The target is an AlpA-family transcriptional regulator from Micromonosporaceae.

Target sequence: MRLVALSDIAEMLGGVSRTRATEITNRATFPAPIDTVASGRVRVWARADVEAWIRAHRPSQRVDEQ

Starting antibody Fv, numbered sequentially along each chain: VH: EVQLVESGGGLVQPGGSLRLSCAASGYTFTHLYTHWVRQAPGKGLEWVGMIDPASGGTRFNPNFKDRFTISADTSKNTAYLQMNSLRAEDTAVYYCATSGKGPTDKFYWGQGTLVTVSS VL: DIQMTQSPSSLSASVGDRVTITCKSSQSIYDDDFGKNFLAWYQQKPGKAPKLLIYWASKLQSGVPSRFSGSGSGTDFTLTISSLQPEDFATYYCQQYYIYPWTFGQGTKVEIK

The predicted pose of the binder on its target:
Amino acid sequence: MRLVALSDIAEMLGGVSRTRATEITNRATFPAPIDTVASGRVRVWARADVEAWIRAHRPSQRVDEQ
Amino acid sequence: EVQLVESGGGLVQPGGSLRLSCAASGYTFTHLYTHWVRQAPGKGLEWVGMIDPASGGTRFNPNFKDRFTISADTSKNTAYLQMNSLRAEDTAVYYCATSGKGPTDKFYWGQGTLVTVSS
Amino acid sequence: DIQMTQSPSSLSASVGDRVTITCKSSQSIYDDDFGKNFLAWYQQKPGKAPKLLIYWASKLQSGVPSRFSGSGSGTDFTLTISSLQPEDFATYYCQQYYIYPWTFGQGTKVEIK
Repeated sequence: MRLVALSDIAEMLGGVSRTRATEITNRATFPAPIDTVASGRVRVWARADVEAWIRAHRPSQRVDEQ
Repeated sequence: EVQLVESGGGLVQPGGSLRLSCAASGYTFTHLYTHWVRQAPGKGLEWVGMIDPASGGTRFNPNFKDRFTISADTSKNTAYLQMNSLRAEDTAVYYCATSGKGPTDKFYWGQGTLVTVSS
Repeated sequence: DIQMTQSPSSLSASVGDRVTITCKSSQSIYDDDFGKNFLAWYQQKPGKAPKLLIYWASKLQSGVPSRFSGSGSGTDFTLTISSLQPEDFATYYCQQYYIYPWTFGQGTKVEIK
């Protein structure tokens, strides 16, 4: 299983800012993180869950970034 | 019929620990998120955190720092709230509640369990 | 975090009155992808759990009387009770569930006059 953290998700979303990635990953529709590392300071997600979310929820990614 | 039943509340001294249980029935436990929400006497509602029972993934209100953890046992259809280093301000009725994944919102609530933190 | 501000904090009303409660979020809770406002309204009576009245800002929960309605979009939302009944004296809360953490309004207590 490949894991991703917030900075990886920001790149997967098309290079959005840390602030934008934080907002998106905190949405109720976004998958819950599956673990934390660095003594609970860093949330991690399954890459496959994030990719599935992007495929399902961001077909019009430019609309969300404008 | 969906039911959520909280248990494990009671009187505990400051600095103590307590584990609350949320027993779920009437739905597929892994299909909904399970949340903990608390209400101090005479006060409003405060979200504590949640778990996805399917993955074990959790989210927490930052206000609770690292004192609380949430887990689930899918074989018992039960979620747990472990509370450590309890303080007087943690005195509240603790509810479990559900929500749907995605746009479906299945908001079911238990009746709550009272936690009193007092000398 | 998204802060939810309700007004008024309390009101006194008579049976049959039209009651309006407002709720304002500190930022938009409308999700473009789903086309929905992630706002719920709850009724709570003393010693009882919150009871869901409305979700998606305006969708009436099954079993809730049609005198309850919700409106608004983005940051400004309203719960309306068209003709107050004796069983409607309670505290009402709005809640956003768009961005974690969930946050609730401070509540509006509706009292009999």

All structures and binding changes here are computed from modelled interfaces, and none is measured.

The first candidate is light-chain I99H + Y100N. Ile99 packs on target Asn26 and Arg27, while Tyr100 lies against Arg27 and Ala28 and makes a backbone hydrogen bond with Asn26. The pair leaves predicted binding about unchanged, so the starting design remains the current lead. His99 adds a hydrogen bond to target Glu23, and Asn100 gives up the Arg27 packing but keeps the backbone bond. Gain and loss may cancel.

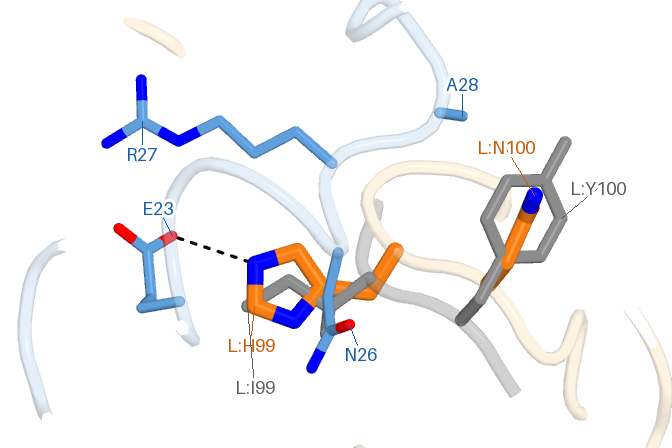
Light-chain I99H + Y100N beside target Glu23, Asn26, Arg27 and Ala28, with old side chains gray, new ones orange and target residues blue. Only one of the repeated predictions is pictured each time, with dashes for its possible hydrogen bonds; the discussion ignores those that don't recur across predictions.

Heavy-chain Y33V + G57Y changes two residues in faint contact with the target, Tyr33 at Ala28 and Phe30, and Gly57 at Ala32, Pro33 and Ile34. Per the model, binding falls far below the current lead. No reliable pose emerges, so there are no contacts to interpret, though a ring replacing a glycine so near the target could be hard to accommodate.

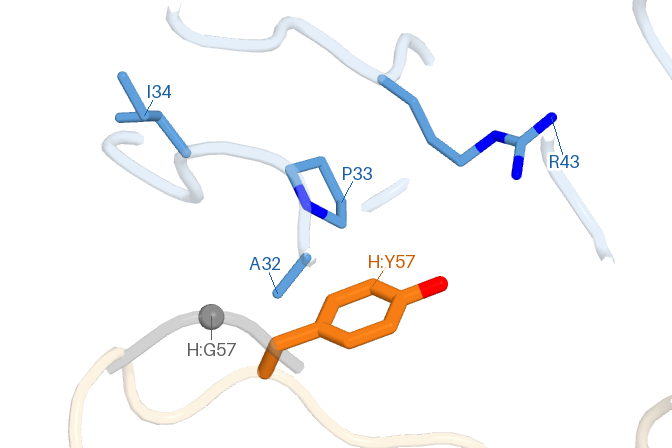
Heavy-chain G57Y with target Ala32, Pro33, Ile34 and Arg43.

Heavy-chain G57S + light-chain I99D alters that same glycine and the isoleucine resting on target Asn26 and Arg27. The predicted interaction loses much of its strength, and again the model cannot place the antibody with confidence. Serine may intrude where glycine fits, or aspartate may be unwelcome near target Glu23.

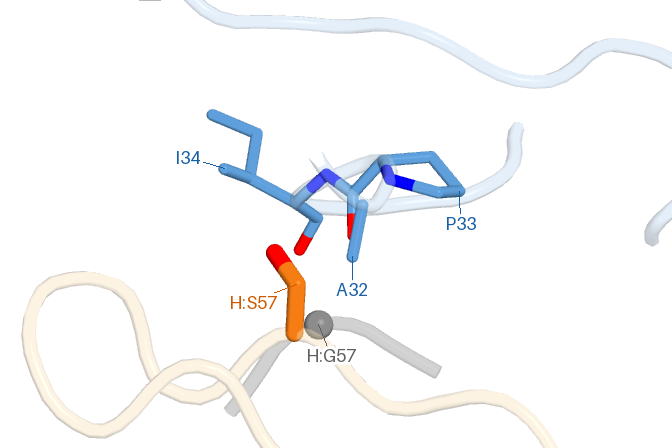
Heavy-chain G57S with target Ala32, Pro33 and Ile34.

Light-chain I99V + Y100P returns to the CDR-L3 pair that covers target Asn26 through Ala28. With these applied, binding is expected to be greatly reduced. The pose is too uncertain to read. Proline lacks an amide hydrogen and restricts the backbone, so it could disrupt the bond to Asn26, although valine's share is unknown.

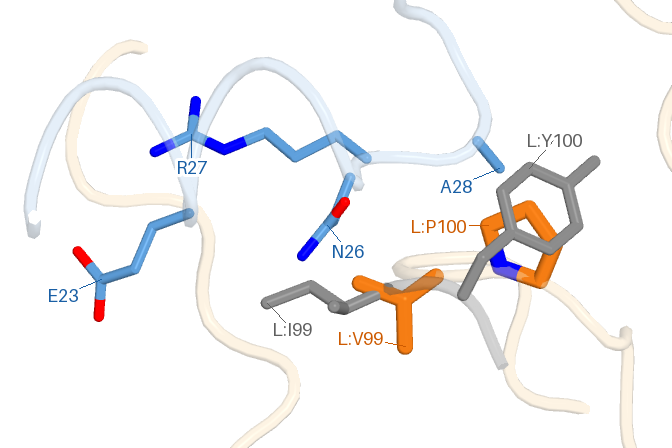
Light-chain I99V + Y100P with target Glu23, Asn26, Arg27 and Ala28.

In heavy-chain K101R + light-chain F34E, the lysine has no stable target contact, while the phenylalanine in CDR-L1 packs on target Thr29 and His57. The pair strengthens the predicted association, and this becomes the current lead. Glu34 keeps both contacts and adds a hydrogen bond to His57, while Arg101 just grazes Ala28 and Thr29. Light-chain Asp33 also gains salt bridges to target Arg27 and Arg58, suggesting that an acidic loop suits this basic patch.

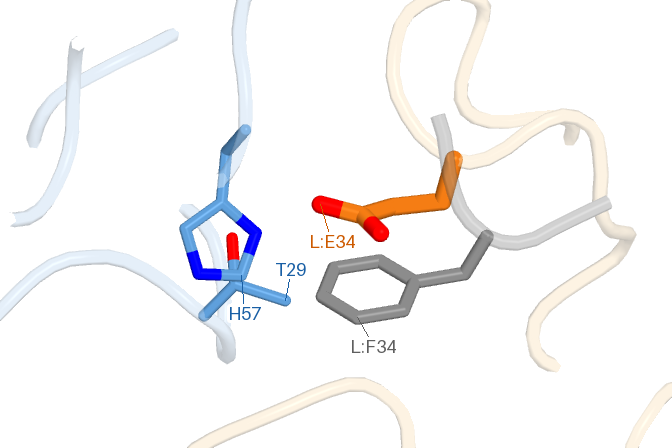
Light-chain F34E with target Thr29 and His57.

Heavy-chain T104S + light-chain I29V trims two residues, neither in steady contact with the target. Modelled binding moves upward, and both mutations are carried forward. The new residues also stay off the target, but light-chain Tyr98 gains a hydrogen bond to target Arg27. Any effect is probably indirect, perhaps through the way the loops settle.

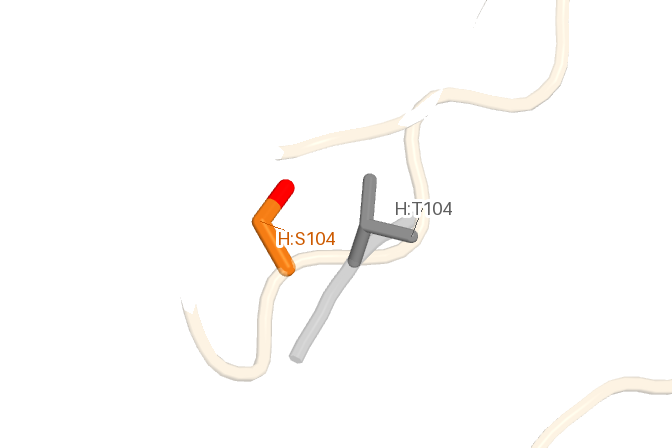
Heavy-chain T104S, with no target residue near enough to draw.

Heavy-chain H31S + light-chain E34D combines a histidine that stays clear of the target with the glutamate touching target Thr29 and His57. The interaction is predicted to lose strength against the current lead. Ser31 makes no lasting contact. Asp34 still bonds to His57 but no longer packs on Thr29, and light-chain Tyr100 slips off target Arg27. Aspartate may be one methylene too short to serve both partners.

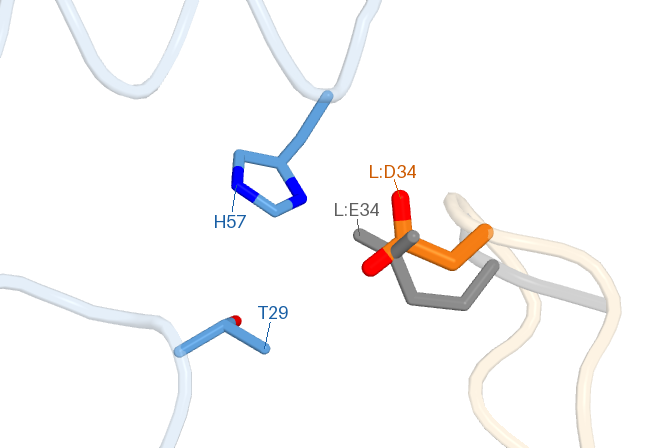
Light-chain E34D with target Thr29 and His57.

Heavy-chain H31S + Y33I pairs the same histidine mutation with replacement of the tyrosine that skims target Ala28 through Pro31. Binding is presumably enhanced, and this candidate takes over as the current lead. Neither new residue holds a target contact, but heavy-chain Met50 now packs on target Ala32. Removing the ring may let the surfaces settle together. Since H31S is tolerated here, E34D looks the likelier cause of the previous loss.

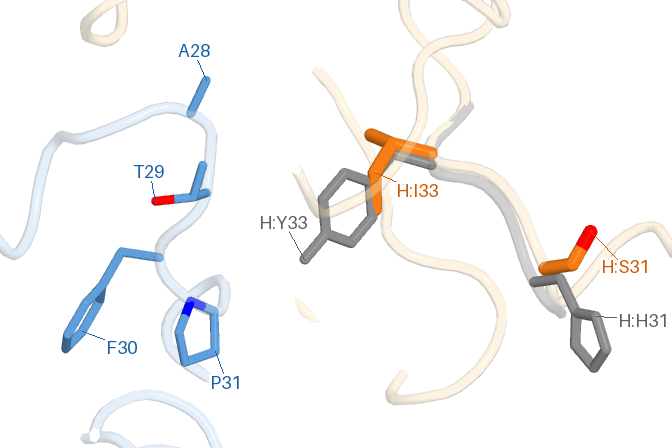
Heavy-chain H31S + Y33I with target Ala28, Thr29, Phe30 and Pro31.

Next comes heavy-chain T58I + light-chain D31Q. In the current lead, Thr58 only brushes target Ala32 and Pro33, while Asp31 packs on Arg27 and forms a salt bridge with it. The mutations weaken the modelled association. Ile58 makes a backbone hydrogen bond with Pro33, but neutral Gln31 retains only the packing on Arg27. The lost charge pair plausibly contributes, along with the loss of several other light-chain contacts, including Glu34 on target Thr29.

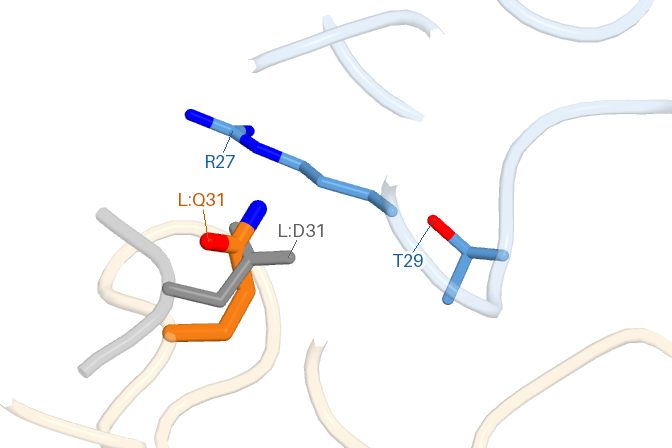
Light-chain D31Q with target Arg27 and Thr29.

Heavy-chain G57S + T58V changes adjacent CDR-H2 residues that lightly touch the target around Ala32 and Pro33. Per the model, binding drops steeply. Ser57 hydrogen-bonds to the Pro33 backbone, but Val58 has no steady contact, and heavy-chain Met50 and light-chain Glu34 and Ile99 each lose packing. Losses across both chains suggest that the new bond comes with a shifted fit.

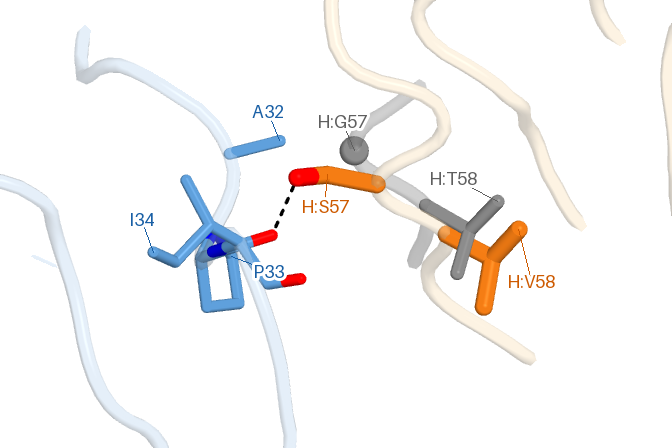
Heavy-chain G57S + T58V with target Ala32, Pro33 and Ile34.

In light-chain D33E + Y97L, the aspartate forms salt bridges with target Arg27 and Arg58, and the tyrosine grazes Ala28. The variant roughly keeps the predicted strength of the current lead, which stays in place. Leu97 is just as peripheral. Glu33 trades its salt bridges for packing on target His57, and light-chain Asp32 loses its own to Arg20 and Arg27. Individual charge pairs here seem dispensable, perhaps because the loop remains acidic.

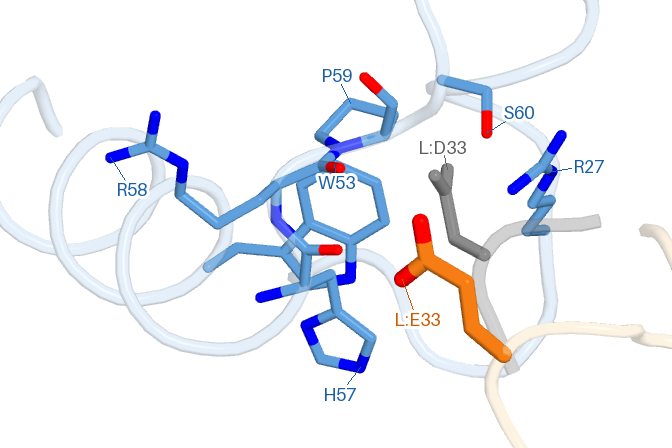
Light-chain D33E with target Arg27, Trp53, His57 and Arg58.

Heavy-chain R59K + light-chain Y97F involves that tyrosine beside target Ala28 and a much busier residue. Arg59 hydrogen-bonds to the backbone of target Thr25, Phe30 and Pro31 and packs on Ala32 and Pro33, despite the like charge of nearby Arg43. Expected binding is sharply reduced. Lys59 keeps only the Thr25 bond, while Phe97 still skims Ala28. Charge alone appears insufficient, as lysine cannot match the spread of donors on a guanidinium group.

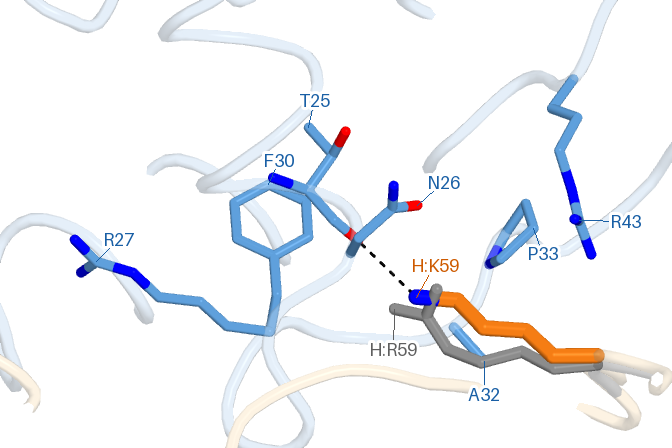
Heavy-chain R59K with target Thr25, Phe30, Ala32, Pro33 and Arg43.

Heavy-chain R59L + light-chain Y98I replaces the same arginine and a tyrosine that hydrogen-bonds to target Glu23 and Arg27, packs on Arg27 and pairs backbone to backbone with Ala28. The pair greatly weakens the predicted association. Leu59 merely packs on target Pro33, Ile98 keeps only its backbone bond, and light-chain Tyr100 loses its bond to Asn26. Leucine has no side-chain donors for the target's carbonyls, which probably accounts for much of the loss.

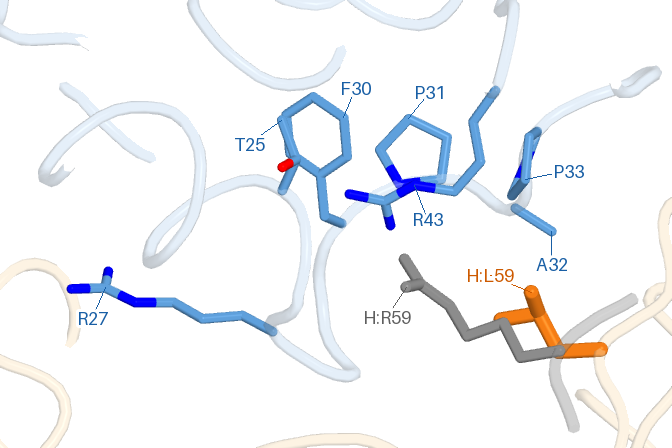
Heavy-chain R59L with target Thr25, Phe30, Pro31, Ala32 and Pro33.

Light-chain Y98N + Y100F changes both tyrosines flanking target Arg27, which make backbone bonds to Ala28 and Asn26 respectively. Modelled binding moves neither clearly up nor down, and the current lead is retained. Phe100 reproduces the tyrosine's contacts, while Asn98 keeps just the backbone bond. The main chain seems to matter more than either hydroxyl, which points further to Arg59 in the preceding loss.

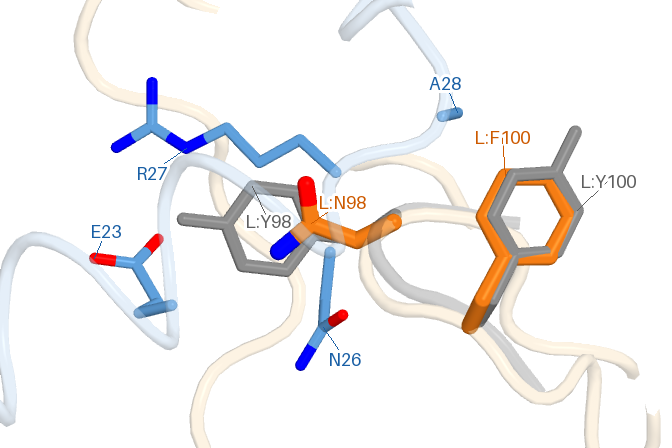
Light-chain Y98N + Y100F with target Glu23, Asn26, Arg27 and Ala28.

Heavy-chain G57K + light-chain Y100W enlarges the glycine near target Ala32 through Ile34 and the tyrosine on Asn26 through Ala28. The computed interaction falls well short of the current lead. Lys57 packs on Ala32, and Trp100 keeps its backbone bond but leaves Arg27. Heavy-chain Met50 loses Ala32, and Arg59 loses its bonds to target Thr25 and Phe30. Added bulk at either site may push that arginine out of position.

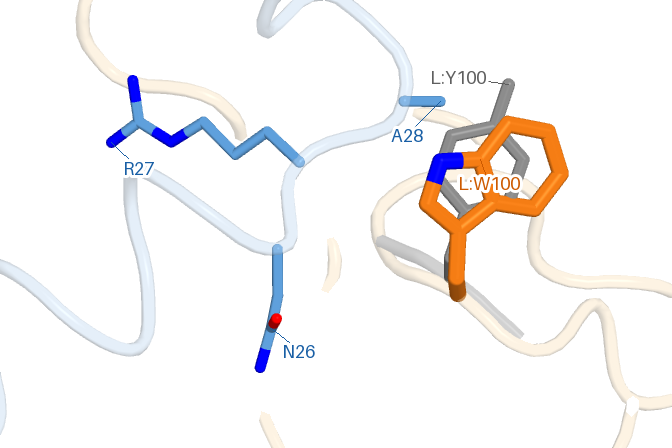
Light-chain Y100W with target Asn26, Arg27 and Ala28.

In heavy-chain G102N + light-chain I99L, the CDR-H3 glycine makes glancing contact with target Thr29 and His57, and the isoleucine packs on Asn26 and Arg27. Binding is predicted to be enhanced, making this the current lead. Asn102 packs on Thr29, and Leu99 extends its coverage to Glu23. Heavy-chain Pro103 and light-chain Trp102 also close onto target Ala28. The fit looks snugger, though the two mutations cannot be credited separately.

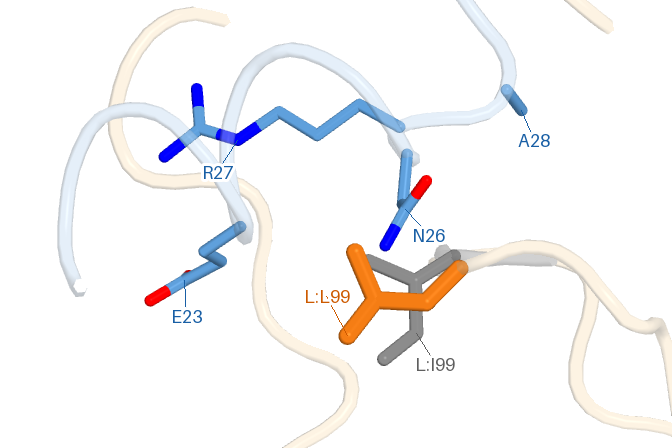
Light-chain I99L with target Glu23, Asn26, Arg27 and Ala28.

Heavy-chain M50K + G57N alters the methionine packed on target Ala32 and the glycine beside it. The pair weakens the predicted association. Lys50 has no stable contact, and Asn57 takes up the packing on Ala32. Heavy-chain Arg59 gains a bond to target Asn26 but loses those to Phe30 and Pro31, and Thr58 loses its backbone bond with Pro33. A charge at a nonpolar contact, or a side chain at 57, may unseat CDR-H2.

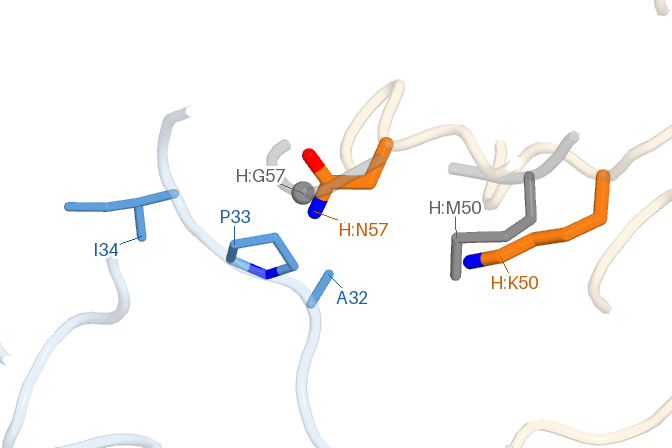
Heavy-chain M50K + G57N with target Ala32, Pro33 and Ile34.

Light-chain L99F + W102Q replaces the leucine spanning target Glu23, Asn26 and Arg27 and the tryptophan on Ala28. Per the model, binding moves downward. Phe99 loses Asn26, Gln102 makes no steady contact, and light-chain Asp33 no longer pairs with target Arg27. Poorer packing around the Asn26 to Ala28 stretch is the likely cost.

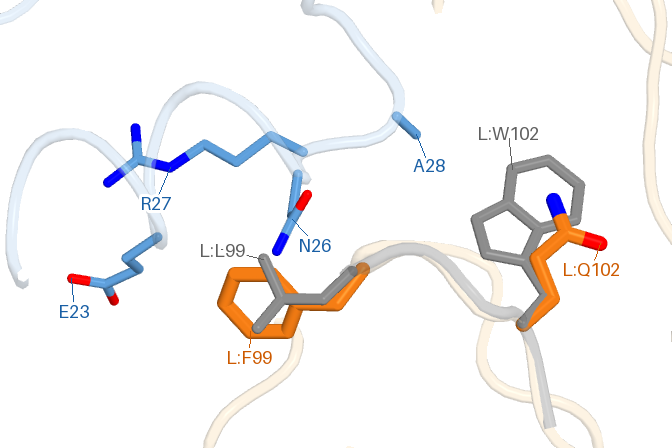
Light-chain L99F + W102Q with target Glu23, Asn26, Arg27 and Ala28.

The best design overall is therefore the lead formed by heavy-chain G102N + light-chain I99L. It carries heavy-chain H31S + Y33I + K101R + G102N + T104S and light-chain I29V + F34E + I99L. Its interface is modelled with confidence, and it is predicted to bind far better than the start.

Final sequence: VH: EVQLVESGGGLVQPGGSLRLSCAASGYTFTSLITHWVRQAPGKGLEWVGMIDPASGGTRFNPNFKDRFTISADTSKNTAYLQMNSLRAEDTAVYYCATSGRNPSDKFYWGQGTLVTVSS VL: DIQMTQSPSSLSASVGDRVTITCKSSQSVYDDDEGKNFLAWYQQKPGKAPKLLIYWASKLQSGVPSRFSGSGSGTDFTLTISSLQPEDFATYYCQQYYLYPWTFGQGTKVEIK

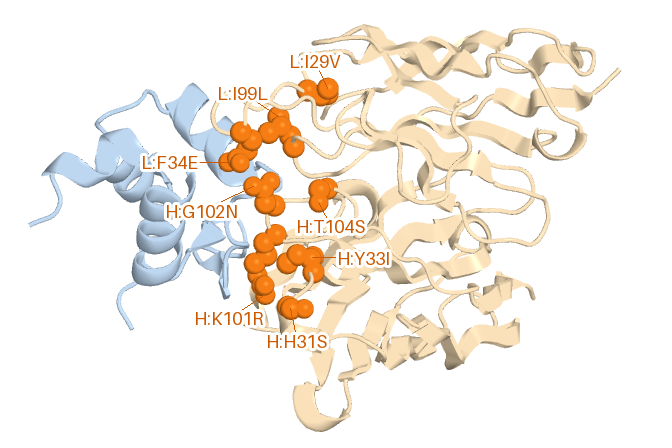
The whole final complex, with the target pale blue, the binder pale orange and side chains that differ from the start as orange spheres.

The predictions favor a binder that grips the target from Glu23 to Pro33, largely through its backbone, and reaches across to His57. Heavy-chain 59 is best kept as arginine, bonding to the backbone of target Thr25, Phe30 and Pro31. Around it they favor methionine at 50 against target Ala32, threonine at 58 and glycine at 57. Every candidate replacing that glycine loses predicted binding, although each carries a second mutation.

On the light chain, the model favors backbone bonds from 98 and 100 to target Ala28 and Asn26. Both positions accept asparagine, and 100 also accepts phenylalanine. Leucine at 99 suits the surface formed by target Glu23, Asn26 and Arg27, and tryptophan at 102 covers Ala28 alongside heavy-chain Pro103, with heavy-chain Asn102 on Thr29. Aspartates at light-chain 31 to 33 complement target Arg27, and glutamate at 34 is long enough to engage both Thr29 and His57.

With the caution that all mutations come in pairs, the predictions argue against replacing heavy-chain Arg59 or Gly57 and against lysine at heavy-chain 50. On the light chain, they disfavor neutralizing Asp31, shortening Glu34, giving up Trp102, and placing proline or tryptophan at 100.